Side-chain changes in an antibody Fv modelled against a GntR family regulator

The binder covers a surface of helix and loop in the N-terminal part of a DNA-binding GntR family transcriptional regulator from Streptosporangium. This surface mixes hydrophobic side chains with charged and polar ones. All structures and effects on binding described here come from computation, and none is measured.

Target sequence: MTIDPTSHEPRYRQLARLLRERIDAGDYRPGQRLPSEERLEQIYGLGRNAVRDALRILKAEGVVRTVTGSGSYVRGRQEVTMVRVTSGAVIATRMPTAEERQALGLDEGVALFVVERPGQEPEVLAGDRTTLIVE

Starting Fv: VH: EVQLVESGGGLVQPGGSLRLSCAASEFTVSNYVMSWVRQAPGKGLEWVSVIFLSGKTSYADSVKGRFTISRDSSKNTLYLQMNSLRAEDTAVYYCARGNDYLAIDYWGQGTLVTVSS VL: DIQMTQPPSPLFASVGDRVTITCRASQSIKDYVAWYQQKPGKAPKLLIYKADDLQSGVPSRFSGSGSETEFTLTISSLQPDDFATYYCQQDSKTPFTFGQGTKVEIK

Structure prediction before any mutation:
């Protein structure tokens, strides 16, 4: 698959889709470092901003994570915690505070579930490793 | 498994032309950076040409203007058109697939081109 | 063009030796270096890419190091299968030049 300059899809979205498909196919394994931005520009014939925008999409989708000074990495597989939610509970989402991000080891872009149950303290759960089951 | 099979080598006189083919299996040539690398008898490796995913090409100065790299996705084949051949073009020509870091992770077996009167 | 310089051939060694082969670039190329092994009559085989990443299926006795202009391939304990010619290649800018090769021969 290659970038089609005649497509209605912007080039950075095409690159994001191509990289996602390769990650899903196992061409890049969990924890593996992606090629540098410079290398991606060279291989795909794209400008720096297009490459950065494609990587930004993958980061926002939770497919990759970025380590400053080191590059972009395929996000590792996370064990998902099942949390049961029953009638009367209130579920909300929000971004973590800096303290919560550090304490929970949250990557950039990961949101929290906040589960409020009657008579209980709110339960704060990492959005990238929690599945809520409604019963 | 990934395979690259070169063909089209042979004996040709100076000034002649030859087209090398590289049939690929288990991958699509247009999805990878593809190259030609040559090795004169008893000598080291010499990079010849590359075609990037965008279709952009580049050539070693020694072959620029005489050689043309191309690919045909319908036949899953890489080509090297060699014109105005010279004695110094005598070599084994390898078809090469680049990984995403441009290192060559798969090589063909090579095809010998001999340019001699 | 970027020149890649390797030590003169041959390099004599015995089984069990630690062997180091250096490669020097004529200008800074970050970590854009690959190392290849070639035996007579065979196509080259990729050992190392990105200066220090080991290719899948290559024995762990092979390692790469270096950055910018000086790069090293190390064989920690030479095996009989390792007598071959070794090439470095820069893949920073076209033309993607090779070093002239270093042949490792039995002492």
């Amino acid at each position: 698959m290659t970038i089609d300059p005649t497509s209605h899809e912007p080039r950075y979205r095409q690159l994001a889709r191509l990289l996602r498909e390769r990650i899903d196919a196992g061409d890049y394994r969990p924890g593996q470092r992606l090629p540098s931005e410079e290398r991606l520009e060279q291989i795909y014939g794209l400008g720096r901003n297009a490459v950065r925008d494609a990587l930004r999409i993958l980061k926002a989708e939770g497919v990759v994570r970025t380590v400053t000074g080191s590059g972009s990495y395929v996000r590792g597989r996370q064990e998902v915690t099942m949390v049961r939610v029953t009638s009367g509970a209130v579920i909300a989402t929000r971004m973590p505070t800096a303290e919560e991000r550090q304490a929970l080891g949250l990557d950039e872009g990961v949101a929290l579930f906040v589960v409020e149950r009657p008579g209980q303290e709110p339960e704060v759960l990492a959005g990238d490793r929690t599945t809520l089951i409604v019963e | 498994e990934v395979q690259l099979v070169e063909s089209g080598g042979g004996l040709v006189q100076p000034g002649g032309s030859l087209r090398l083919s590289c049939a690929a299996s288990e991958f699509t040539v247009s999805n990878y950076v593809m190259s030609w690398v040559r090795q004169a008898p008893g000598k080291g490796l010499e990079w010849v040409s590359v075609i990037f995913l965008s279709g952009k090409t580049s050539y070693a100065d020694s072959v620029k203007g005489r050689f043309t790299i191309s690919r045909d996705s319908s036949k899953n084949t890489l080509y090297l058109q060699m014109n105005s051949l010279r004695a110094e073009d005598t070599a084994v020509y390898y078809c090469a697939r680049g990984n995403d870091y441009l290192a060559i992770d798969y090589w063909g077996q090579g095809t010998l081109v001999t340019v001699s009167s | 063009d970027i020149q890649m310089t390797q030590p003169p051939s041959p390099l004599f060694a015995s089984v069990g030796d630690r062997v180091t082969i250096t490669c020097r670039a004529s200008q800074s190329i970050k970590d854009y270096v690959a190392w290849y092994q070639q035996k007579p009559g065979k196509a080259p085989k990729l050992l190392i890419y990105k200066a220090d990443d080991l290719q899948s299926g290559v024995p762990s006795r092979f390692s790469g190091s270096g950055s910018e202009t000086e790069f090293t391939l190390t064989i920690s304990s030479l095996q009989p299968d390792d007598f071959a010619t070794y090439y470095c290649q820069q893949d920073s800018k076209t033309p993607f030049t090779f070093g002239q090769g270093t042949k490792v021969e039995i002492k």

Numbering is sequential along each chain. Residues labelled heavy or light belong to the binder. Each trial is compared with the parent sequence, meaning the best design up to that point.

Trial 1. Changing heavy Leu53 to Tyr in CDR-H2 and light Asp53 to Tyr in CDR-L2 is predicted to be neutral. Heavy Tyr53 keeps the leucine's contacts with target Ile43 and Tyr44, trades Thr2 for Ile3 and Leu18, and hydrogen-bonds to the backbone of Met1 and Ile3. Light Tyr53 rests against target Gln32, where the aspartate had no steady partner. The added contacts bring no net gain, and the parent stays.

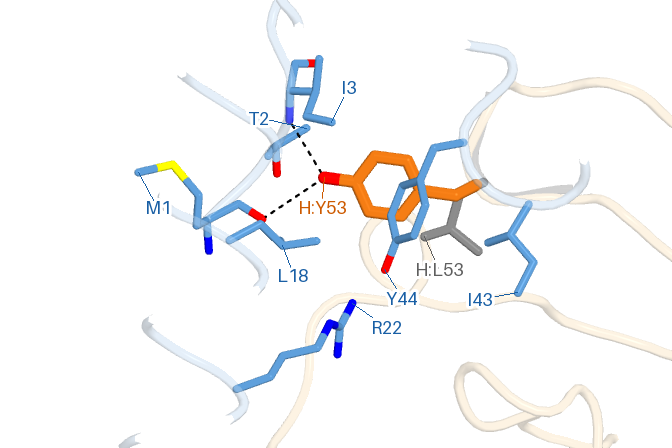
Heavy Leu53 to Tyr near target Met1, Ile3, Leu18, Ile43 and Tyr44, with the old side chain gray, the new one orange and target residues blue. Here and below, any dashes link polar atoms that lie close in one sampled model; the text counts only contacts that most of the models share.

Trial 2. With heavy Leu102 to Tyr in CDR-H3, the design is expected to be a much weaker binder. The leucine lies against target Arg39 and Ile43, whereas the tyrosine variant cannot be placed reliably. The ring may be too large for this space, and the change is dropped.

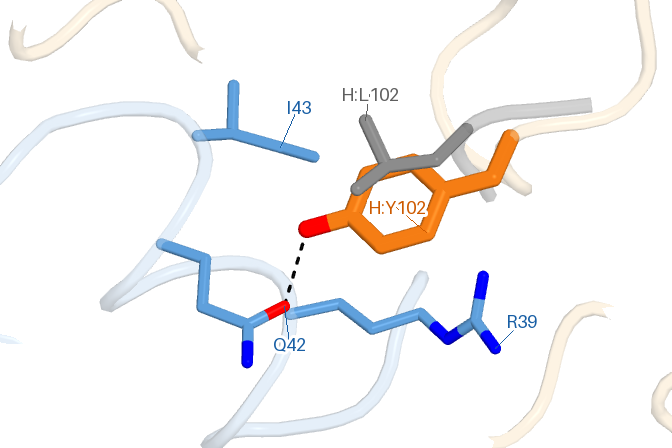
Heavy Leu102 to Tyr beside target Arg39, Gln42 and Ile43.

Trial 3. Heavy Leu53 to Val and heavy Ser54 to Gly, both in CDR-H2, make the modelled interaction stronger. The valine loses target Thr2 but retains the packing on Ile43 and Tyr44 and the main-chain hydrogen bond with Ile43. The serine only grazed the target, while the glycine forms its own main-chain bond with Ile43, which heavy Phe52 now also touches. Smaller residues may let the loop settle closer, though neither change is tested alone. Both enter the parent sequence.

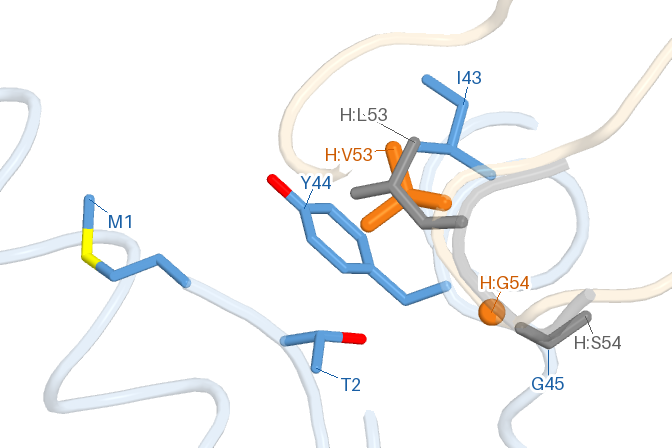
Heavy Leu53 to Val and heavy Ser54 to Gly near target Thr2, Ile43, Tyr44 and Gly45.

Trial 4. Heavy Asp100 to Glu in CDR-H3 leaves the modelled interaction about the same. The longer acid still leans on target Tyr28 but loses the hydrogen bond to it and the salt bridge with Arg22. These polar contacts therefore seem to add little overall. The aspartate stays.

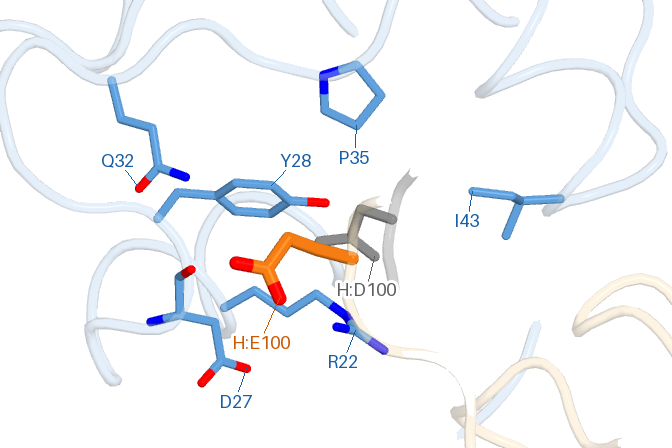
Heavy Asp100 to Glu near target Arg22, Asp27 and Tyr28.

Trial 5. The combination of heavy Tyr32 to Phe in CDR-H1 and heavy Phe52 to Trp in CDR-H2 is predicted to be deleterious. Heavy Phe32 just brushes target Arg22, where the tyrosine had no lasting contact. The tryptophan covers target Gln42 and Ile43 as the phenylalanine did. The contacts do not explain the loss, and neither change is kept.

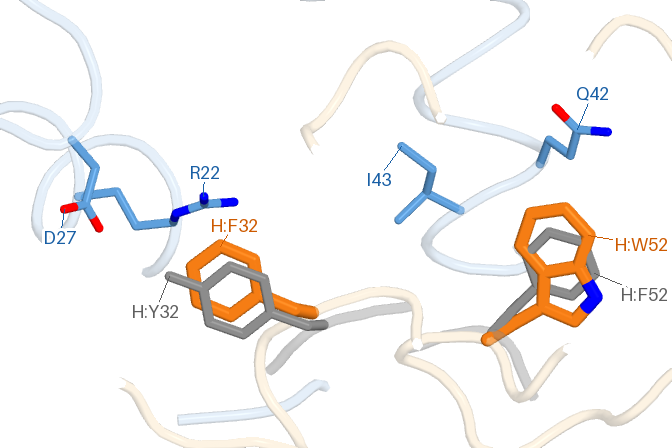
Heavy Tyr32 to Phe and heavy Phe52 to Trp with target Arg22, Gln42 and Ile43.

Trial 6. Heavy Ser30 to Phe in CDR-H1 is predicted to be neutral. The serine has no steady contact, and the ring only skims target Thr2, suggesting that it buries little surface here. The parent is unchanged.

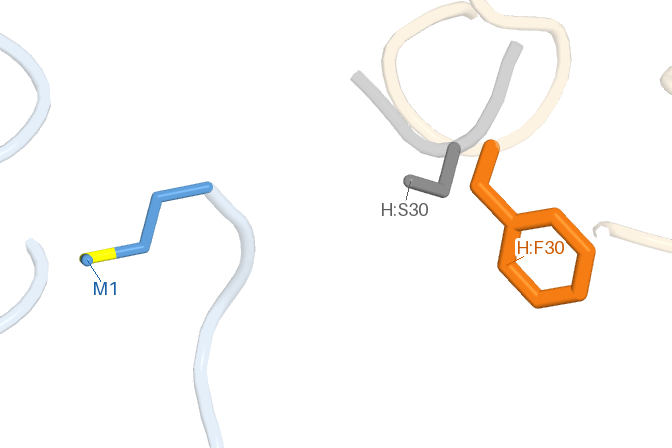
Heavy Ser30 to Phe near target Met1.

Trial 7. With heavy Asn31 to Ser in CDR-H1 and light Lys30 to Arg in CDR-L1, the design is expected to be a stronger binder. In the parent, the asparagine simply rests on target Met1. The serine keeps that contact, hydrogen-bonds to the Met1 backbone and uses its own backbone to bond with Arg22. Heavy Asp100 gains a bond to target Tyr44, and heavy Tyr101 gains packing on Tyr28 and Gln32. The lysine's salt bridge with target Glu38 disappears, and the arginine finds no steady partner. The contacts point toward the serine, but its effect is not isolated. Both changes are carried forward.

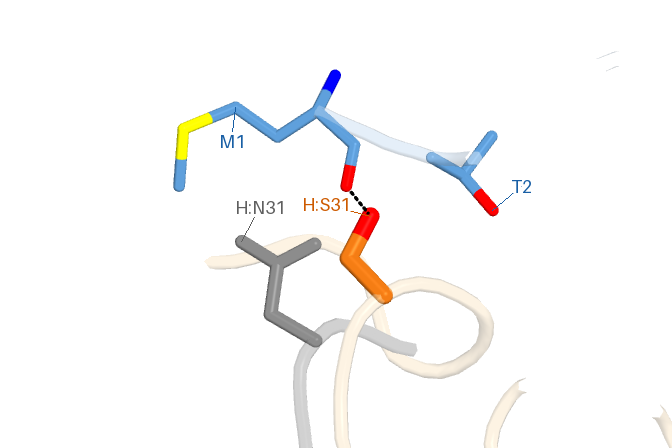
Heavy Asn31 to Ser beside target Met1 and Thr2.

Trial 8. Changing heavy Ser31 to Glu has no clear effect on predicted binding. The glutamate gives up the hydrogen bond to target Met1, but lies against Met1 and Thr2 and preserves the backbone bond to Arg22. A longer polar residue appears tolerable here, although the serine stays.

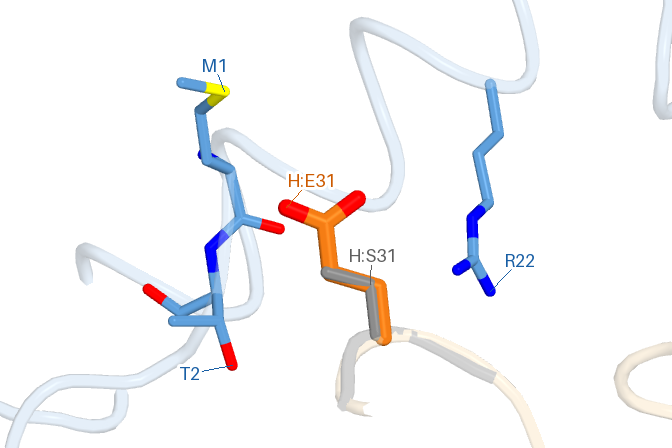
Heavy Ser31 to Glu with target Met1, Thr2 and Arg22.

Trial 9. After heavy Asp100 to Gln and light Tyr32 to Trp in CDR-L1, the modelled interaction gets weaker. The glutamine retains only packing on target Tyr28, losing the aspartate's bonds to Arg22, Tyr28 and Tyr44. Heavy Tyr101 also slips off target Tyr28 and Gln32. The tryptophan packs against target Glu38 and Arg39, where the tyrosine made only glancing contact with Ser36 and Arg39. Either change could be responsible, and both are dropped.

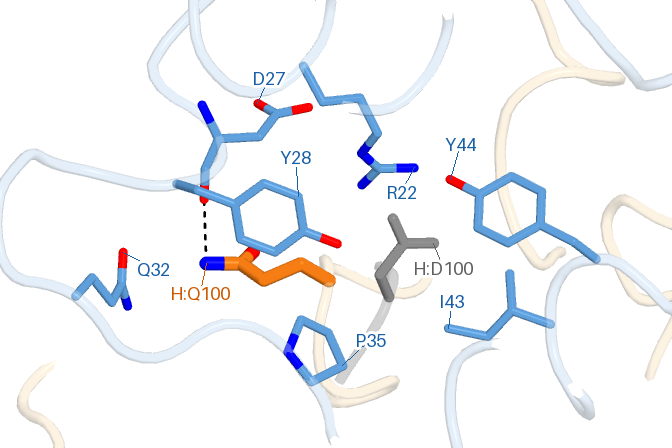
Heavy Asp100 to Gln near target Arg22, Tyr28 and Tyr44.

Trial 10. Heavy Tyr101 to Trp in CDR-H3, together with light Asp91 to Val in CDR-L3, is predicted to be neutral. The tryptophan keeps the packing on target Tyr28, Gln32 and Pro35 but loses hydrogen bonds to Arg33 and Arg39. The valine cannot form the aspartate's salt bridge with target Arg39, yet the backbone bond to it survives. Ring packing and backbone contact may be sufficient at these sites. The parent stands.

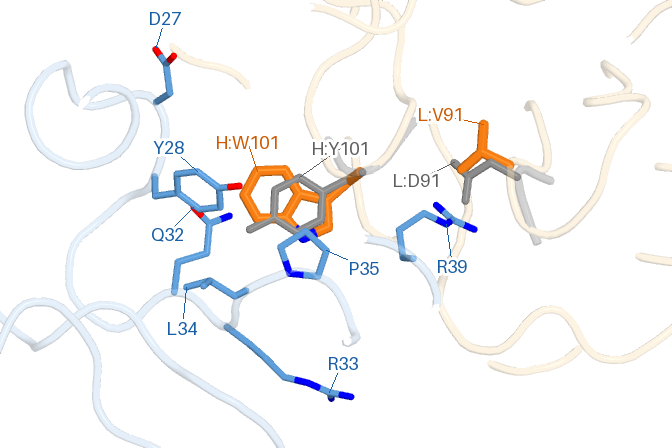
Heavy Tyr101 to Trp and light Asp91 to Val with target Tyr28, Gln32, Arg33, Pro35 and Arg39.

Trial 11. Heavy Gly54 to Tyr is expected to give neither a stronger nor a weaker binder. The glycine's main-chain bond with target Ile43 gives way to ring packing over Ile43, Tyr44 and Gly45. The exchange seems to be about even, and the glycine is retained.

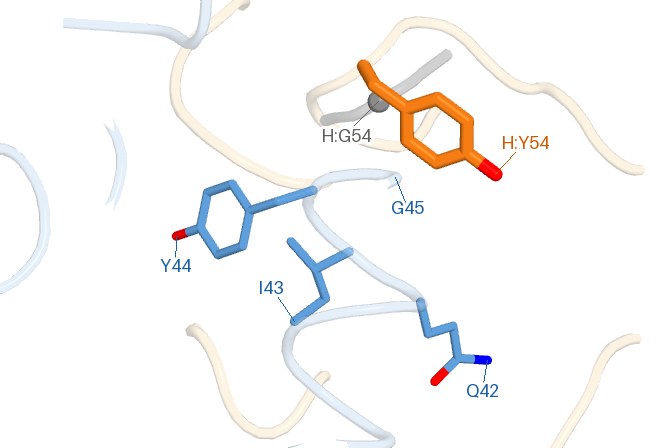
Heavy Gly54 to Tyr beside target Ile43, Tyr44 and Gly45.

Trial 12. Heavy Val33 to Gly in CDR-H1 makes the modelled interaction much weaker. The valine sits against target Ile43, and the glycine makes no steady contact. Removing the side chain probably leaves a gap beside that hydrophobic residue and may loosen the loop. More distant contacts with target Tyr44, Gln32 and Arg29 also disappear. The valine stays.

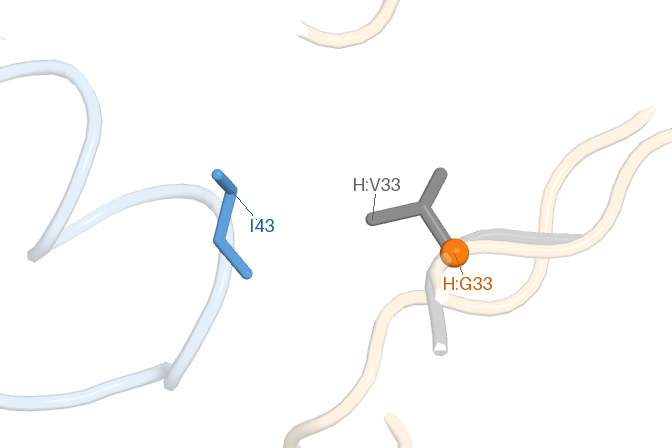
Heavy Val33 to Gly next to target Ile43.

Trial 13. Combining heavy Gly54 to Gln with heavy Asp100 to Glu is predicted to be strongly deleterious. The glutamine touches target Tyr44 and Gly45 but lacks the glycine's bond with Ile43, and heavy Phe52 also loses Ile43. The glutamate again keeps only its packing on target Tyr28. Since it was neutral in an earlier parent, reduced contact with Ile43 is a plausible cause, but the glutamine is not tested alone. Neither change is kept.

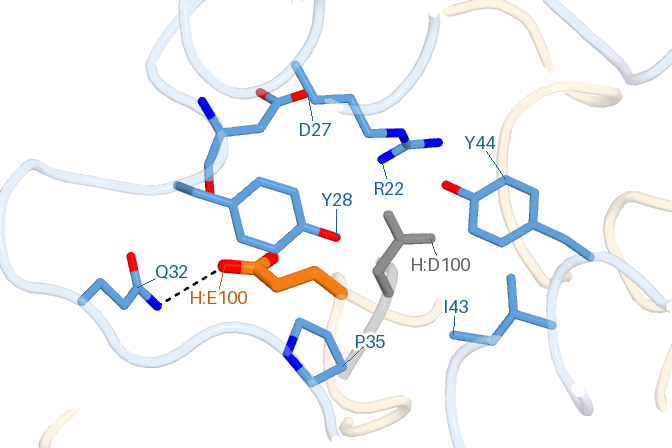
Heavy Asp100 to Glu with target Arg22, Tyr28 and Tyr44.

Trial 14. Heavy Ser31 to Ile is expected to yield a weaker binder. The isoleucine still touches target Met1 but loses the hydrogen bonds to Met1 and Arg22, and heavy Tyr101 loses its packing on Tyr28 and Gln32. The tolerated glutamate kept the Arg22 bond, so this branched, nonpolar side chain may hold the backbone in a less suitable position. The change is dropped.

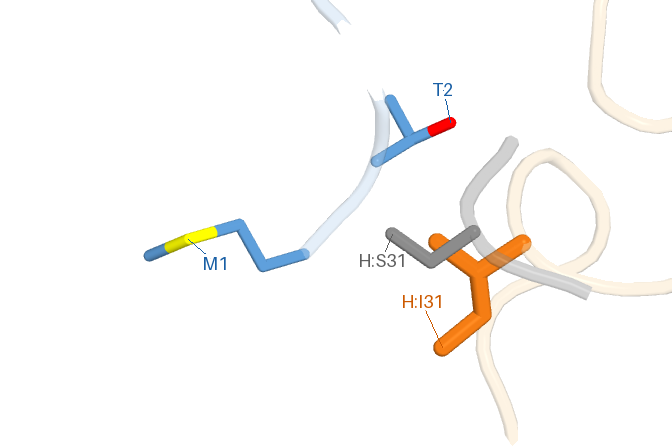
Heavy Ser31 to Ile near target Met1 and Thr2.

Trial 15. With heavy Leu102 to Gly and light Asp91 to Thr, the modelled interaction is essentially unchanged. The glycine gives up the leucine's packing on target Ile43 and scarcely reaches Arg39. The threonine loses the salt bridge with target Arg39 but keeps the backbone bond. New hydrogen bonds from light Arg30, Tyr32 and Ser92 to target Ser70, Ser36 and Arg39, respectively, may compensate. The parent is retained.

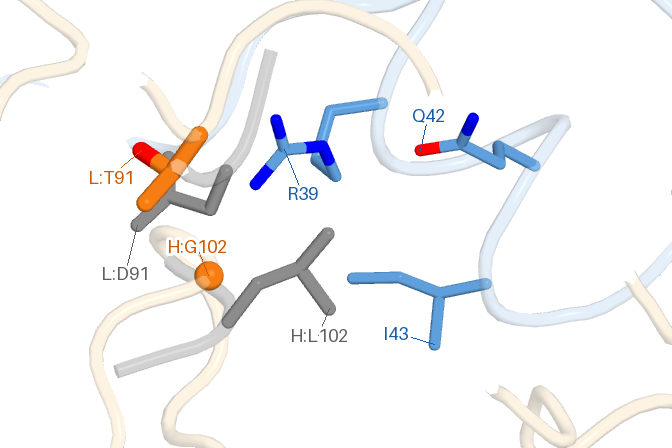
Heavy Leu102 to Gly and light Asp91 to Thr with target Arg39, Gln42 and Ile43.

Trial 16. Heavy Asp100 to Gly is predicted to be beneficial. The salt bridge with target Arg22 and the side-chain contacts with Tyr28 and Tyr44 are replaced by a backbone hydrogen bond to Tyr28. Light Ser92 gains a backbone bond to target Arg39, while heavy Tyr101 loses one. Glycine may allow a closer fit and avoid the cost of burying a polar side chain, which glutamate and glutamine would not do. The change is carried forward.

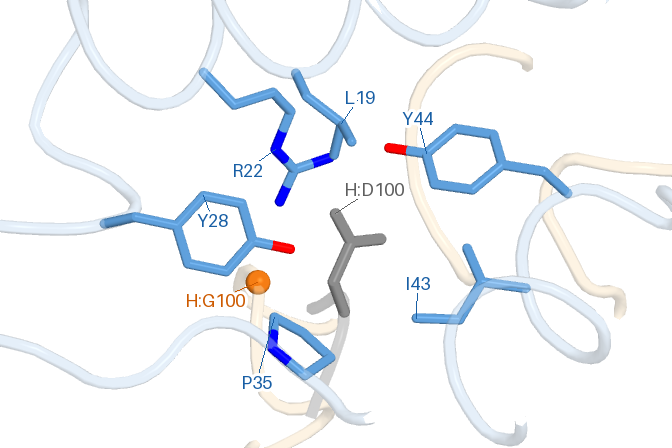
Heavy Asp100 to Gly near target Arg22, Tyr28, Pro35 and Tyr44.

The best design carries heavy Asn31 to Ser, Leu53 to Val, Ser54 to Gly and Asp100 to Gly, plus light Lys30 to Arg. Its interface is modelled with confidence, and it is expected to be a much stronger binder than the starting Fv.

Final Fv: VH: EVQLVESGGGLVQPGGSLRLSCAASEFTVSSYVMSWVRQAPGKGLEWVSVIFVGGKTSYADSVKGRFTISRDSSKNTLYLQMNSLRAEDTAVYYCARGNGYLAIDYWGQGTLVTVSS VL: DIQMTQPPSPLFASVGDRVTITCRASQSIRDYVAWYQQKPGKAPKLLIYKADDLQSGVPSRFSGSGSETEFTLTISSLQPDDFATYYCQQDSKTPFTFGQGTKVEIK

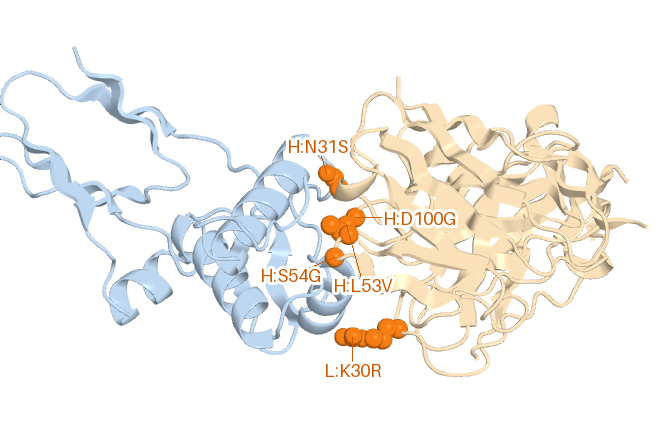
The final complex, with the target pale blue, the binder pale orange and side chains that differ from the start shown as orange spheres.

The predictions favor a close hydrophobic fit around target Ile43, supplied by heavy Val33, Phe52, Val53 and Leu102, with main-chain bonds from heavy Val53 and Gly54. They also favor an aromatic ring at heavy 101 over target Tyr28, Gln32 and Pro35, with glycine beside it at heavy 100. A polar residue such as serine suits heavy 31, near target Met1 and Arg22. Light Tyr49 and Asp53 add hydrogen bonds to target Gln32, and the backbone of light 91 and 92 holds Arg39. The salt bridges to target Arg22, Glu38 and Arg39 appear dispensable, and extra aromatic bulk brings no predicted gain. The clearest things to avoid are glycine at heavy 33, tyrosine at heavy 102 and isoleucine at heavy 31. Glutamine at heavy 54 or 100, phenylalanine at heavy 32, and tryptophan at heavy 52 or light 32 are suspect, but each is seen only alongside another change.